The target is a head-to-tail stopper protein, or possibly one domain of it.

Its sequence is: MIHIPFTGNLAAQRRITTVHRIDVTEHGADPGADARVQLKDTDSNGVLLCDIRLAPKESRHIAFSPPLYFPAGVYLQVSAGTVRGSVTGE

The binder is a 92-residue minibinder that starts as: QSEEEFYANELGDYIDAYFLLKKMGGVTKRVLRNFQQQLLERLAESGIDVRLLVVFAEDDKTIRGYLQVKKEKADESLKILKELVEEELAKQ

Predicted starting complex, target first:
């Protein structure tokens, strides 16, 4: 299992093709704002497999069963708001 | 012939709606992108806040997905999902 922290877009992780878990928190200045995090295959134009919306100051801890498969490596895009988190996969 | 399955579970104030479209004619990246975009657009048009959406090809003939919405939006969300699924299967 590889654990990759992020505070913004995460460049393609070609070594991670299977994502087991994502942990993410909306981390903007008080009182926070809506945030959106997307997991895509390869790059920002890749197939979108997971789309997560966060309320202000919300934390999400999501385990995927079955794990999500990204043939060319997982790419993470913060498309709105400010977040912190980690992606766990192999 | 194409087949479809829907399941729903409660998670506190939310409903997880699981869906599976089987025996499709061919699941391309364009088909997946279009399906997800259409689903999000229709849910947004109805004022439904989507907490989580996962859509992926389980294989070249199968789309699997999960959708989390608030309980009070569950019936409308499932209706929208089923309508979109029927439209996609009709293209087969």
């Amino acid at each position: 299992m590889i654990h990759i922290p992020f505070t913004g877009n995460l460049a393609a992780q070609r070594r991670i093709t299977t994502v087991h878990r994502i942990d993410v928190t909306e981390h903007g200045a008080d009182p926070g704002a809506d945030a959106r995090v997307q997991l895509k295959d390869t790059d920002s134009n890749g197939v979108l497999l997971c789309d997560i919306r966060l309320a202000p100051k919300e934390s999400r801890h999501i385990a995927f069963s079955p794990p999500l498969y990204f043939p060319a490596g997982v790419y993470l895009q913060v498309s709105a708001g400010t977040v912190r988190g980690s992606v766990t996969g192999e | 012939q194409s087949e479809e399955e829907f399941y729903a579970n409660e998670l506190g104030d939310y409903i997880d709606a699981y869906f599976l479209l089987k025996k499709m004619g061919g699941v391309t990246k364009r088909v997946l992108r279009n399906f997800q975009q259409q689903l999000l657009e229709r849910l947004a048009e109805s004022g439904i806040d989507v907490r989580l959406l996962v859509v992926f090809a389980e294989d070249d003939k199968t789309i699997r997905g999960y959708l989390q919405v608030k309980k009070e939006k569950a019936d409308e969300s499932l209706k929208i999902l089923k309508e979109l699924v029927e439209e996609e299967l009709a293209k087969q």

The site centres on the target strand from Leu49 to Arg53, with the loop from Asn45 to Leu48 before it and the stretch from Glu58 to Pro71 nearby. Every structure and outcome here is computed, so nothing said about binding has been measured.

Each design is built on the best so far, the incumbent, and compared with it. Replacements are always in the binder. The first incumbent is the starting design, which has no reliable predicted position on the target.

What does Leu32Gln + Leu52Ile do, in the binder's first helix and third strand, where neither leucine yet has a defined contact? The pair is predicted to destabilize the complex. This design also finds no reliable position, so there are no contacts to explain the loss.

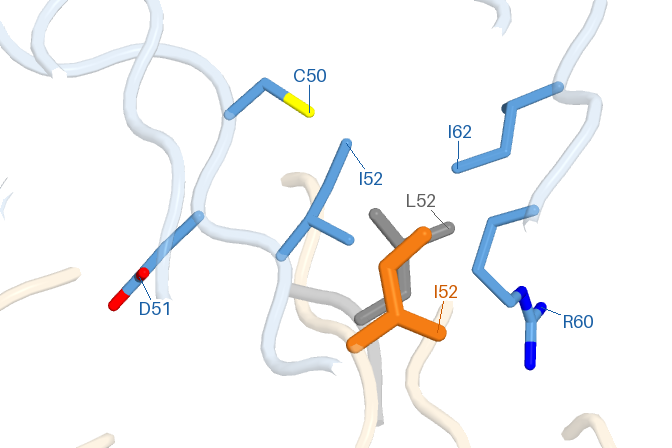
Leu52Ile near target Cys50, Ile52 and Ile62, with the old side chain gray, the new one orange and target residues blue. Throughout, dashed lines are the polar contacts of just the one model drawn; the text counts only contacts that most of the models share.

And Leu53Ala + Phe56Gln, which replaces two bulky third-strand residues, likewise without known partners? The predicted gain is large, and this design becomes the incumbent. The binder now settles onto the target, with Ala53 hydrogen-bonding backbone to backbone with target Asp51. Gln56 lies against target Leu49 and Leu68 and hydrogen-bonds to the backbone of Tyr69. Shedding bulk may let the two strands pair as in a β-sheet, though neither replacement can claim the credit alone.

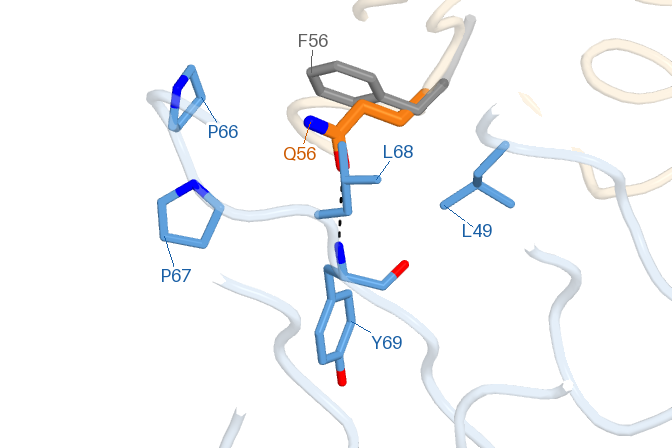
Phe56Gln among target Leu49, Pro67, Leu68 and Tyr69.

Binder Leu32 now rests against target Val47, and Tyr66, in the fourth strand, grazes target Phe64. How does Leu32Tyr + Tyr66Asn fare? It is predicted to be severely damaging, and the binder loses its defined position. Tyrosine may crowd the helix contact, or asparagine, a poor strand former, may weaken the binder's sheet.

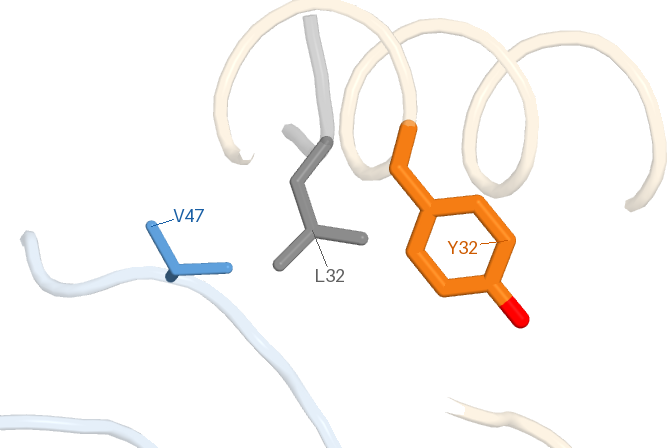
Leu32Tyr beside target Val47, overlaid on the earlier design's pose.

What about Gln36Met + Leu52Gln, where the helix glutamine touches target Leu48 and the strand leucine touches target Ile62? A large loss is predicted, with no dependable placement. Putting a polar amide where leucine met a hydrophobic partner is a plausible cause, but the two replacements cannot be separated here.

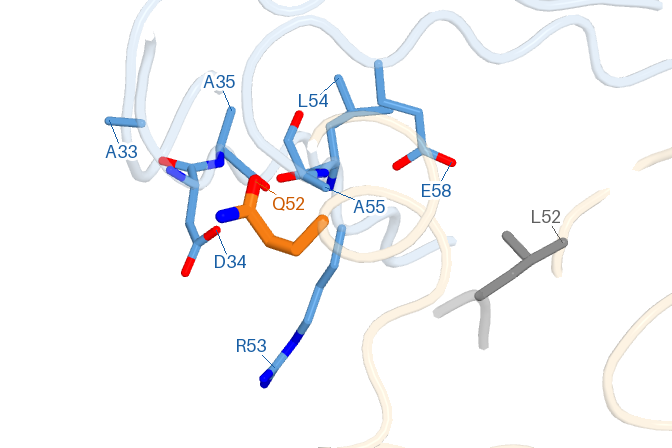
Leu52Gln with target Ala35, Arg53, Leu54 and Glu58, overlaid on the earlier design's pose.

Binder Arg33 hydrogen-bonds from the helix to the backbone of target Asn45, while Ala53 pairs with target Asp51. What follows from Arg33Gln + Ala53Leu? It is predicted to destabilize the complex greatly. Leu53 keeps the backbone bond, but Gln33 only brushes target Asn45, Gly46 and Val47. Binder Gln36 gains a bond to the backbone of target Leu48, and binder Arg51 stops leaning on target Arg60. Glutamine is probably too short for arginine's bond, and leucine may also disturb the fit between the strands.

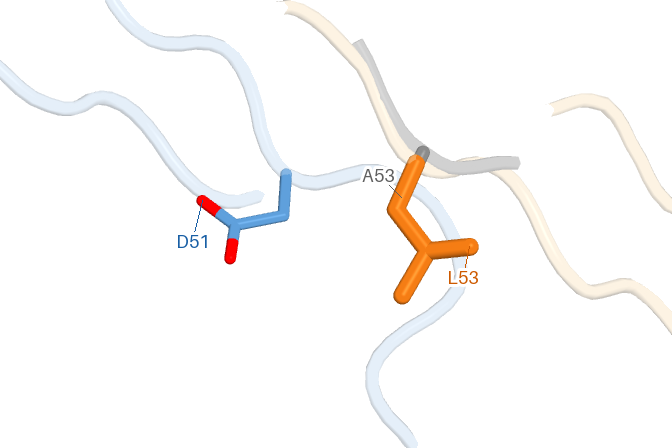
Ala53Leu next to target Asp51.

How does Gln36Met + Arg51Asp compare? Gln36 touches target Leu48. Binder Arg51 pairs backbones with target Arg53, forms a salt bridge with Glu58, and lies against and hydrogen-bonds to Arg60 despite their like charges. The predicted loss is large, and no clear binding arrangement survives. Aspartate might seem suited to the target's arginines, but it is short, favors strands poorly and could repel target Glu58.

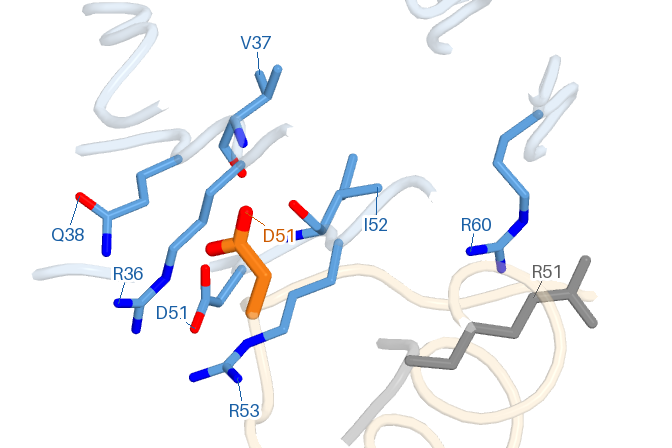
Arg51Asp near target Asp51, Arg53 and Arg60, overlaid on the earlier design's pose.

Binder Val55 pairs backbones with target Leu49, and Gln56 meets target Leu49, Leu68 and the backbone of Tyr69. What comes of Val55Leu + Gln56Met? It is predicted to be very damaging, leaving the binder without a settled position. Valine's branched shape favors strands, and methionine lacks glutamine's hydrogen-bonding amide, so either replacement could loosen this end of the pairing.

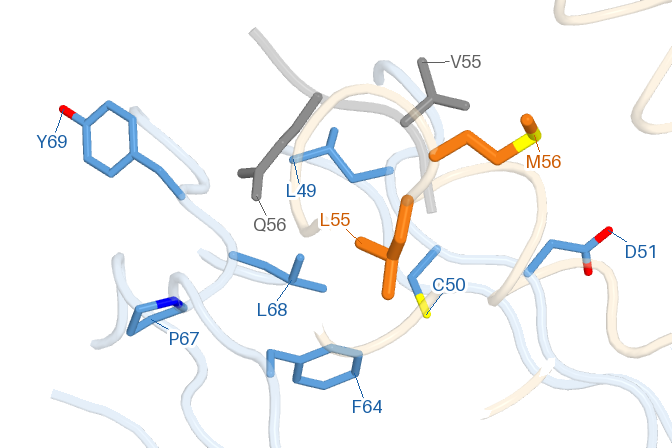
Val55Leu + Gln56Met near target Leu49, Leu68 and Tyr69, overlaid on the earlier design's pose.

What happens with Leu40Arg + Asp49Glu? Helix residue Leu40 lightly touches target Arg36, Leu48 and Asp51, and loop residue Asp49 forms a salt bridge with target Arg53. The pair is predicted to be tolerated, with no real change, and the incumbent stays. Arg40 rests on target Leu48 but approaches the like charge of Arg36, while Glu49 only skims Arg53. The added contact may offset these costs, or the salt bridge may matter little.

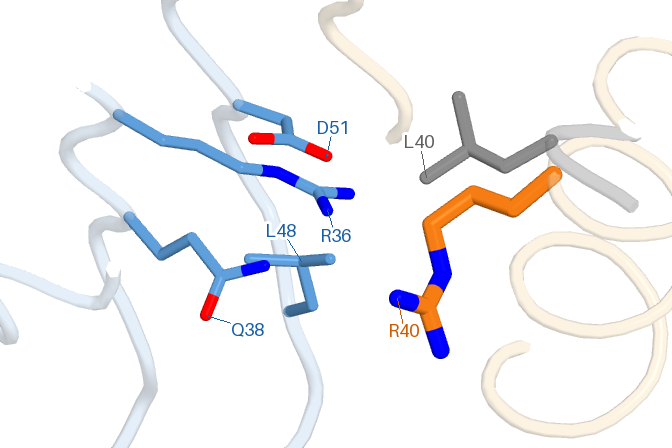
Leu40Arg among target Arg36, Leu48 and Asp51.

Leu52Gln + Gln56Leu swaps two side chains along the strand, the leucine at target Ile62 and the glutamine at target Leu49, Leu68 and Tyr69. Does the order matter? The swap is predicted to destabilize the complex sharply, and the binder cannot be placed with confidence. The likely reading is that position 52 needs hydrophobic contact, position 56 needs its amide, or both.

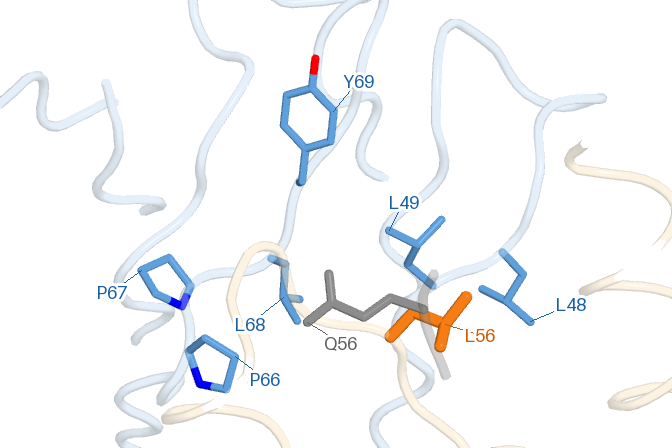
Gln56Leu near target Leu49, Leu68 and Tyr69, overlaid on the earlier design's pose.

Where does Gln36Met + Val54Ile lead, given that Gln36 touches target Leu48 and strand residue Val54 touches target Cys50? It brings a large predicted gain and becomes the incumbent. Met36 spans target Leu48 and Leu49, and Ile54 reaches Phe64 and Leu68 as well as Cys50. Binder Leu32 and Gln56 ease away from target Val47 and Leu49, respectively. Both new side chains probably cover hydrophobic surface more fully. Met36 also appeared in two losing designs, which suggests that its companions there, Gln52 and Asp51, did the harm.

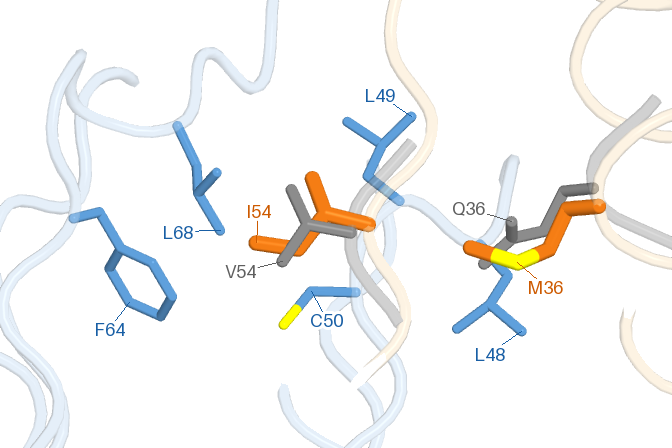
Gln36Met + Val54Ile with target Leu48, Leu49, Cys50, Phe64 and Leu68.

Binder Leu40 now lies against target Asp51, the backbone partner of Ala53. What is the effect of Leu40Lys + Ala53Ser? A large loss is predicted. Yet Lys40 forms a salt bridge with target Asp51 and touches Leu48, and Ser53 keeps the backbone bond. Binder Asp49 and Gln56 even regain their contacts with target Arg53 and Leu49. Lys40 does approach the like charge of target Arg36, but so did the tolerated Arg40. The contacts leave this result unexplained, though burying serine's hydroxyl could be costly.

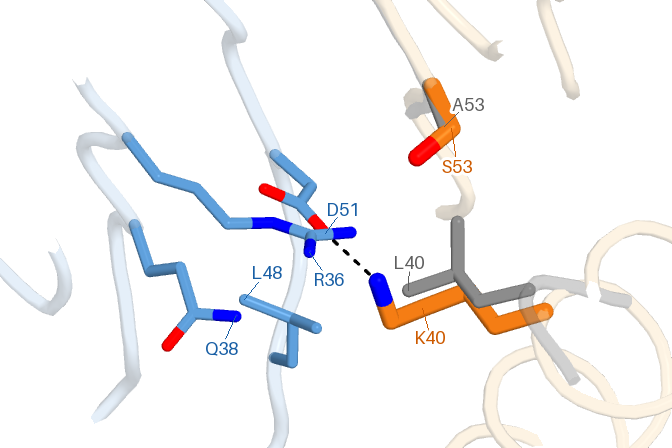
Leu40Lys + Ala53Ser near target Arg36, Leu48 and Asp51.

In this incumbent, Leu32 only grazes target Val47, and Gln56 sits loosely by target Leu49, Pro67, Leu68 and Tyr69. How does Leu32Tyr + Gln56Met turn out? It is predicted to be highly damaging. Tyr32 does settle against target Val47 and Leu49, and Met56 against Pro66 and Leu68. However, binder Lys29 leaves target Val47, binder Arg64 leaves target Pro66, and binder Arg51 loses its hydrogen bond to target Arg60. The local contacts seem to come at the expense of the wider fit.

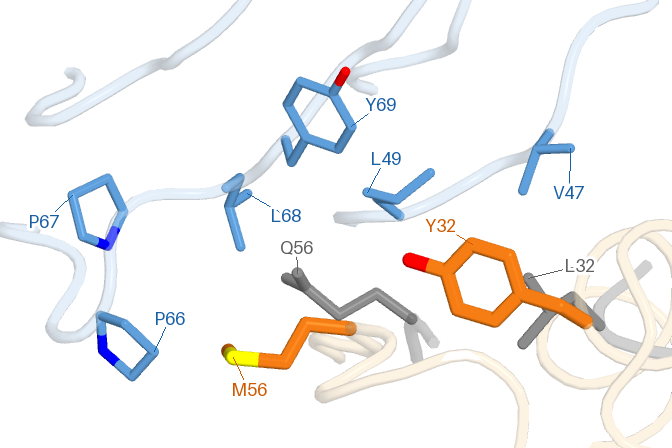
Leu32Tyr + Gln56Met with target Val47, Leu49, Pro66 and Leu68.

And Met36Tyr + Gln56Thr, replacing the methionine across target Leu48 and Leu49 and that same loosely held glutamine? The predicted loss is again large, and the binder's position becomes uncertain. A rigid ring may not fit where flexible methionine does, and threonine, though polar, may be too short to stand in for glutamine.

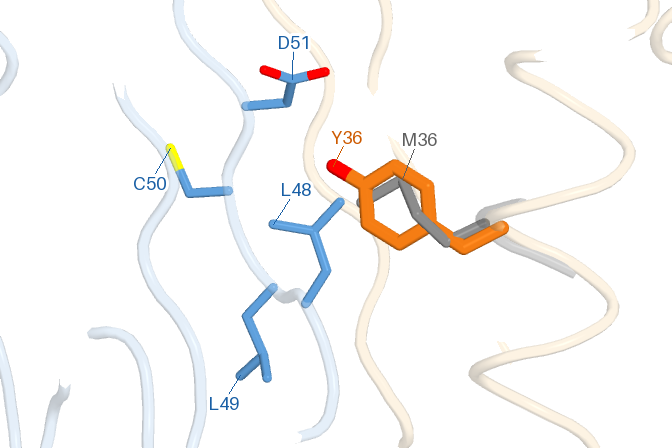
Met36Tyr near target Leu48, Leu49 and Cys50.

Binder Tyr18, in the second strand, has no lasting target contact, while Gln68, in the fourth, hydrogen-bonds to target Arg60. What does Tyr18Asn + Gln68Glu bring? It is predicted to destabilize the complex. Glu68 makes a salt bridge with target Arg60 and binder Leu52 gains contact with target Ile52, but binder Arg51 loses its hydrogen bond to Arg60. Asn18 remains out of contact. The salt bridge may draw Arg60 from its other partner, or losing tyrosine may weaken the binder's fold.

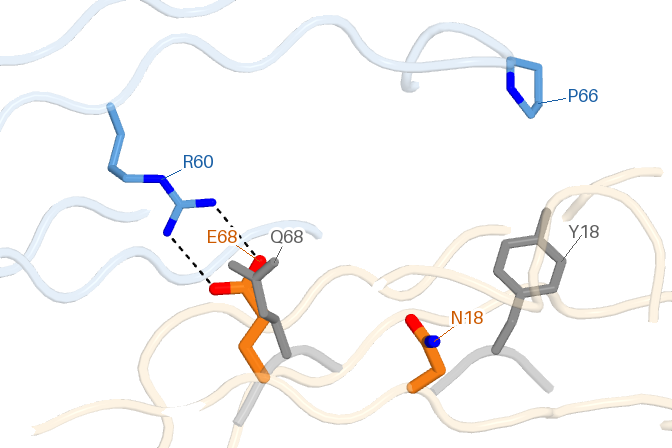
Tyr18Asn + Gln68Glu, with target Arg60 and Pro66.

What of Tyr18Trp + Leu52Pro, which changes the same noncontacting tyrosine and the leucine against target Ile62? It is predicted to be severely damaging, with no credible placement left. Proline is the likelier cause, since it lacks a backbone NH and distorts strands, and here it sits between two residues that pair with the target.

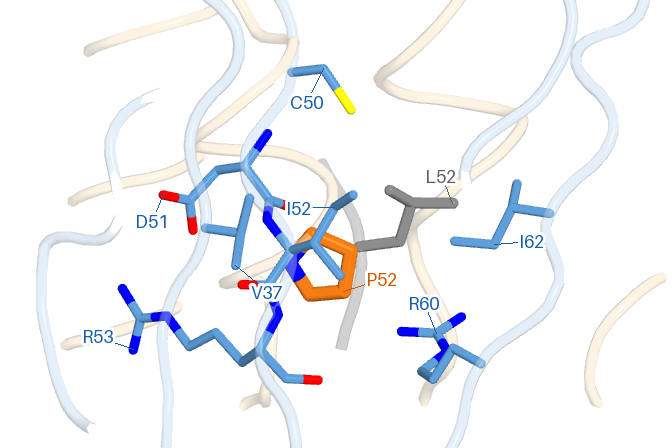
Leu52Pro near target Asp51, Ile52 and Ile62, overlaid on the earlier design's pose.

Helix residue Lys29 touches target Val47, and loop residue Lys61 has no persistent target contact. How does Lys29Met + Lys61His do? It is predicted to stabilize the complex and becomes the incumbent. Met29 contacts target Asp41, Val47 and Leu49, and binder Leu32 now reaches target Leu49 too. An uncharged, flexible side chain plausibly suits this mostly hydrophobic patch. His61 stays clear of the target, although an indirect contribution cannot be excluded.

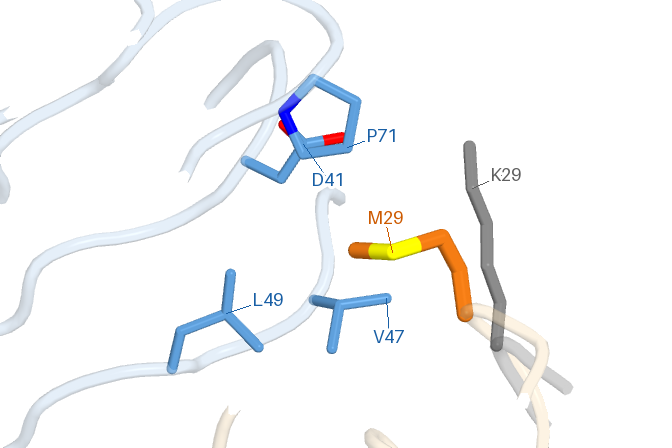
Lys29Met with target Asp41, Val47, Leu49 and Pro71.

What changes with Arg51Tyr + Ile63Leu? Binder Arg51 engages target Arg53, Glu58 and Arg60, while Ile63, in the fourth strand, makes no steady contact. The pair is predicted to be tolerated, leaving the outlook about the same and the incumbent in place. Tyr51 keeps the backbone bonds to target Arg53 and Arg60 and lies against Arg53, giving up both the salt bridge and the charge repulsion. Leu63 remains out of contact, while binder Met29, Asp49 and Val55 gain packing with target Pro71, Arg53 and Leu49, respectively. Since tyrosine is accepted and aspartate apparently is not, holding the backbone bonds probably matters more than positive charge.

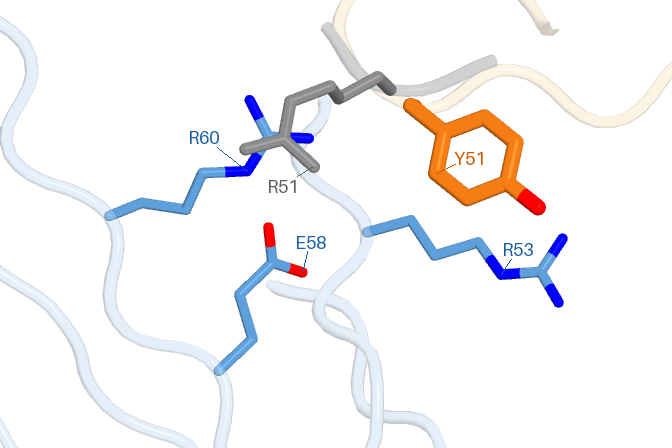
Arg51Tyr among target Arg53, Glu58 and Arg60.

The best design overall carries Leu53Ala + Phe56Gln, Gln36Met + Val54Ile and Lys29Met + Lys61His. It has a confidently modelled interface and a large predicted gain over the start.

Its sequence is: QSEEEFYANELGDYIDAYFLLKKMGGVTMRVLRNFMQQLLERLAESGIDVRLAIVQAEDDHTIRGYLQVKKEKADESLKILKELVEEELAKQ

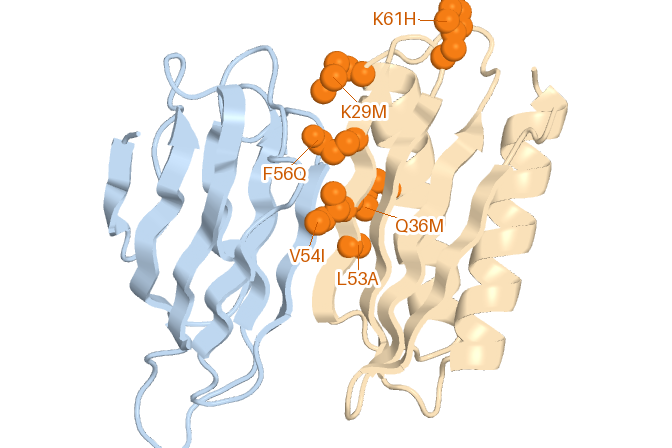
The whole final complex, with the target pale blue, the binder pale orange and side chains that differ from the start as orange spheres.

For this target, the predictions favor a binder strand whose positions 51, 53 and 55 pair backbones with target Arg53, Asp51 and Leu49. Along it, they favor arginine or tyrosine at 51, leucine at 52, a small alanine at 53, isoleucine at 54 to cover target Cys50, Phe64 and Leu68, valine at 55, and glutamine at 56 to reach the backbone of target Tyr69. On the helix, they favor flexible hydrophobic side chains, Met29, Leu32 and Met36, over target Val47 to Leu49, with Arg33 reaching target Asn45.

Because replacements always came in pairs, the cautions are inferences. The predictions argue against tyrosine at binder positions 32 and 36, aspartate at 51, glutamine or proline at 52, larger or polar side chains at 53, and giving up glutamine at 56. They also give little reason to chase extra salt bridges, as the predicted gains came with strand pairing and fuller hydrophobic contact.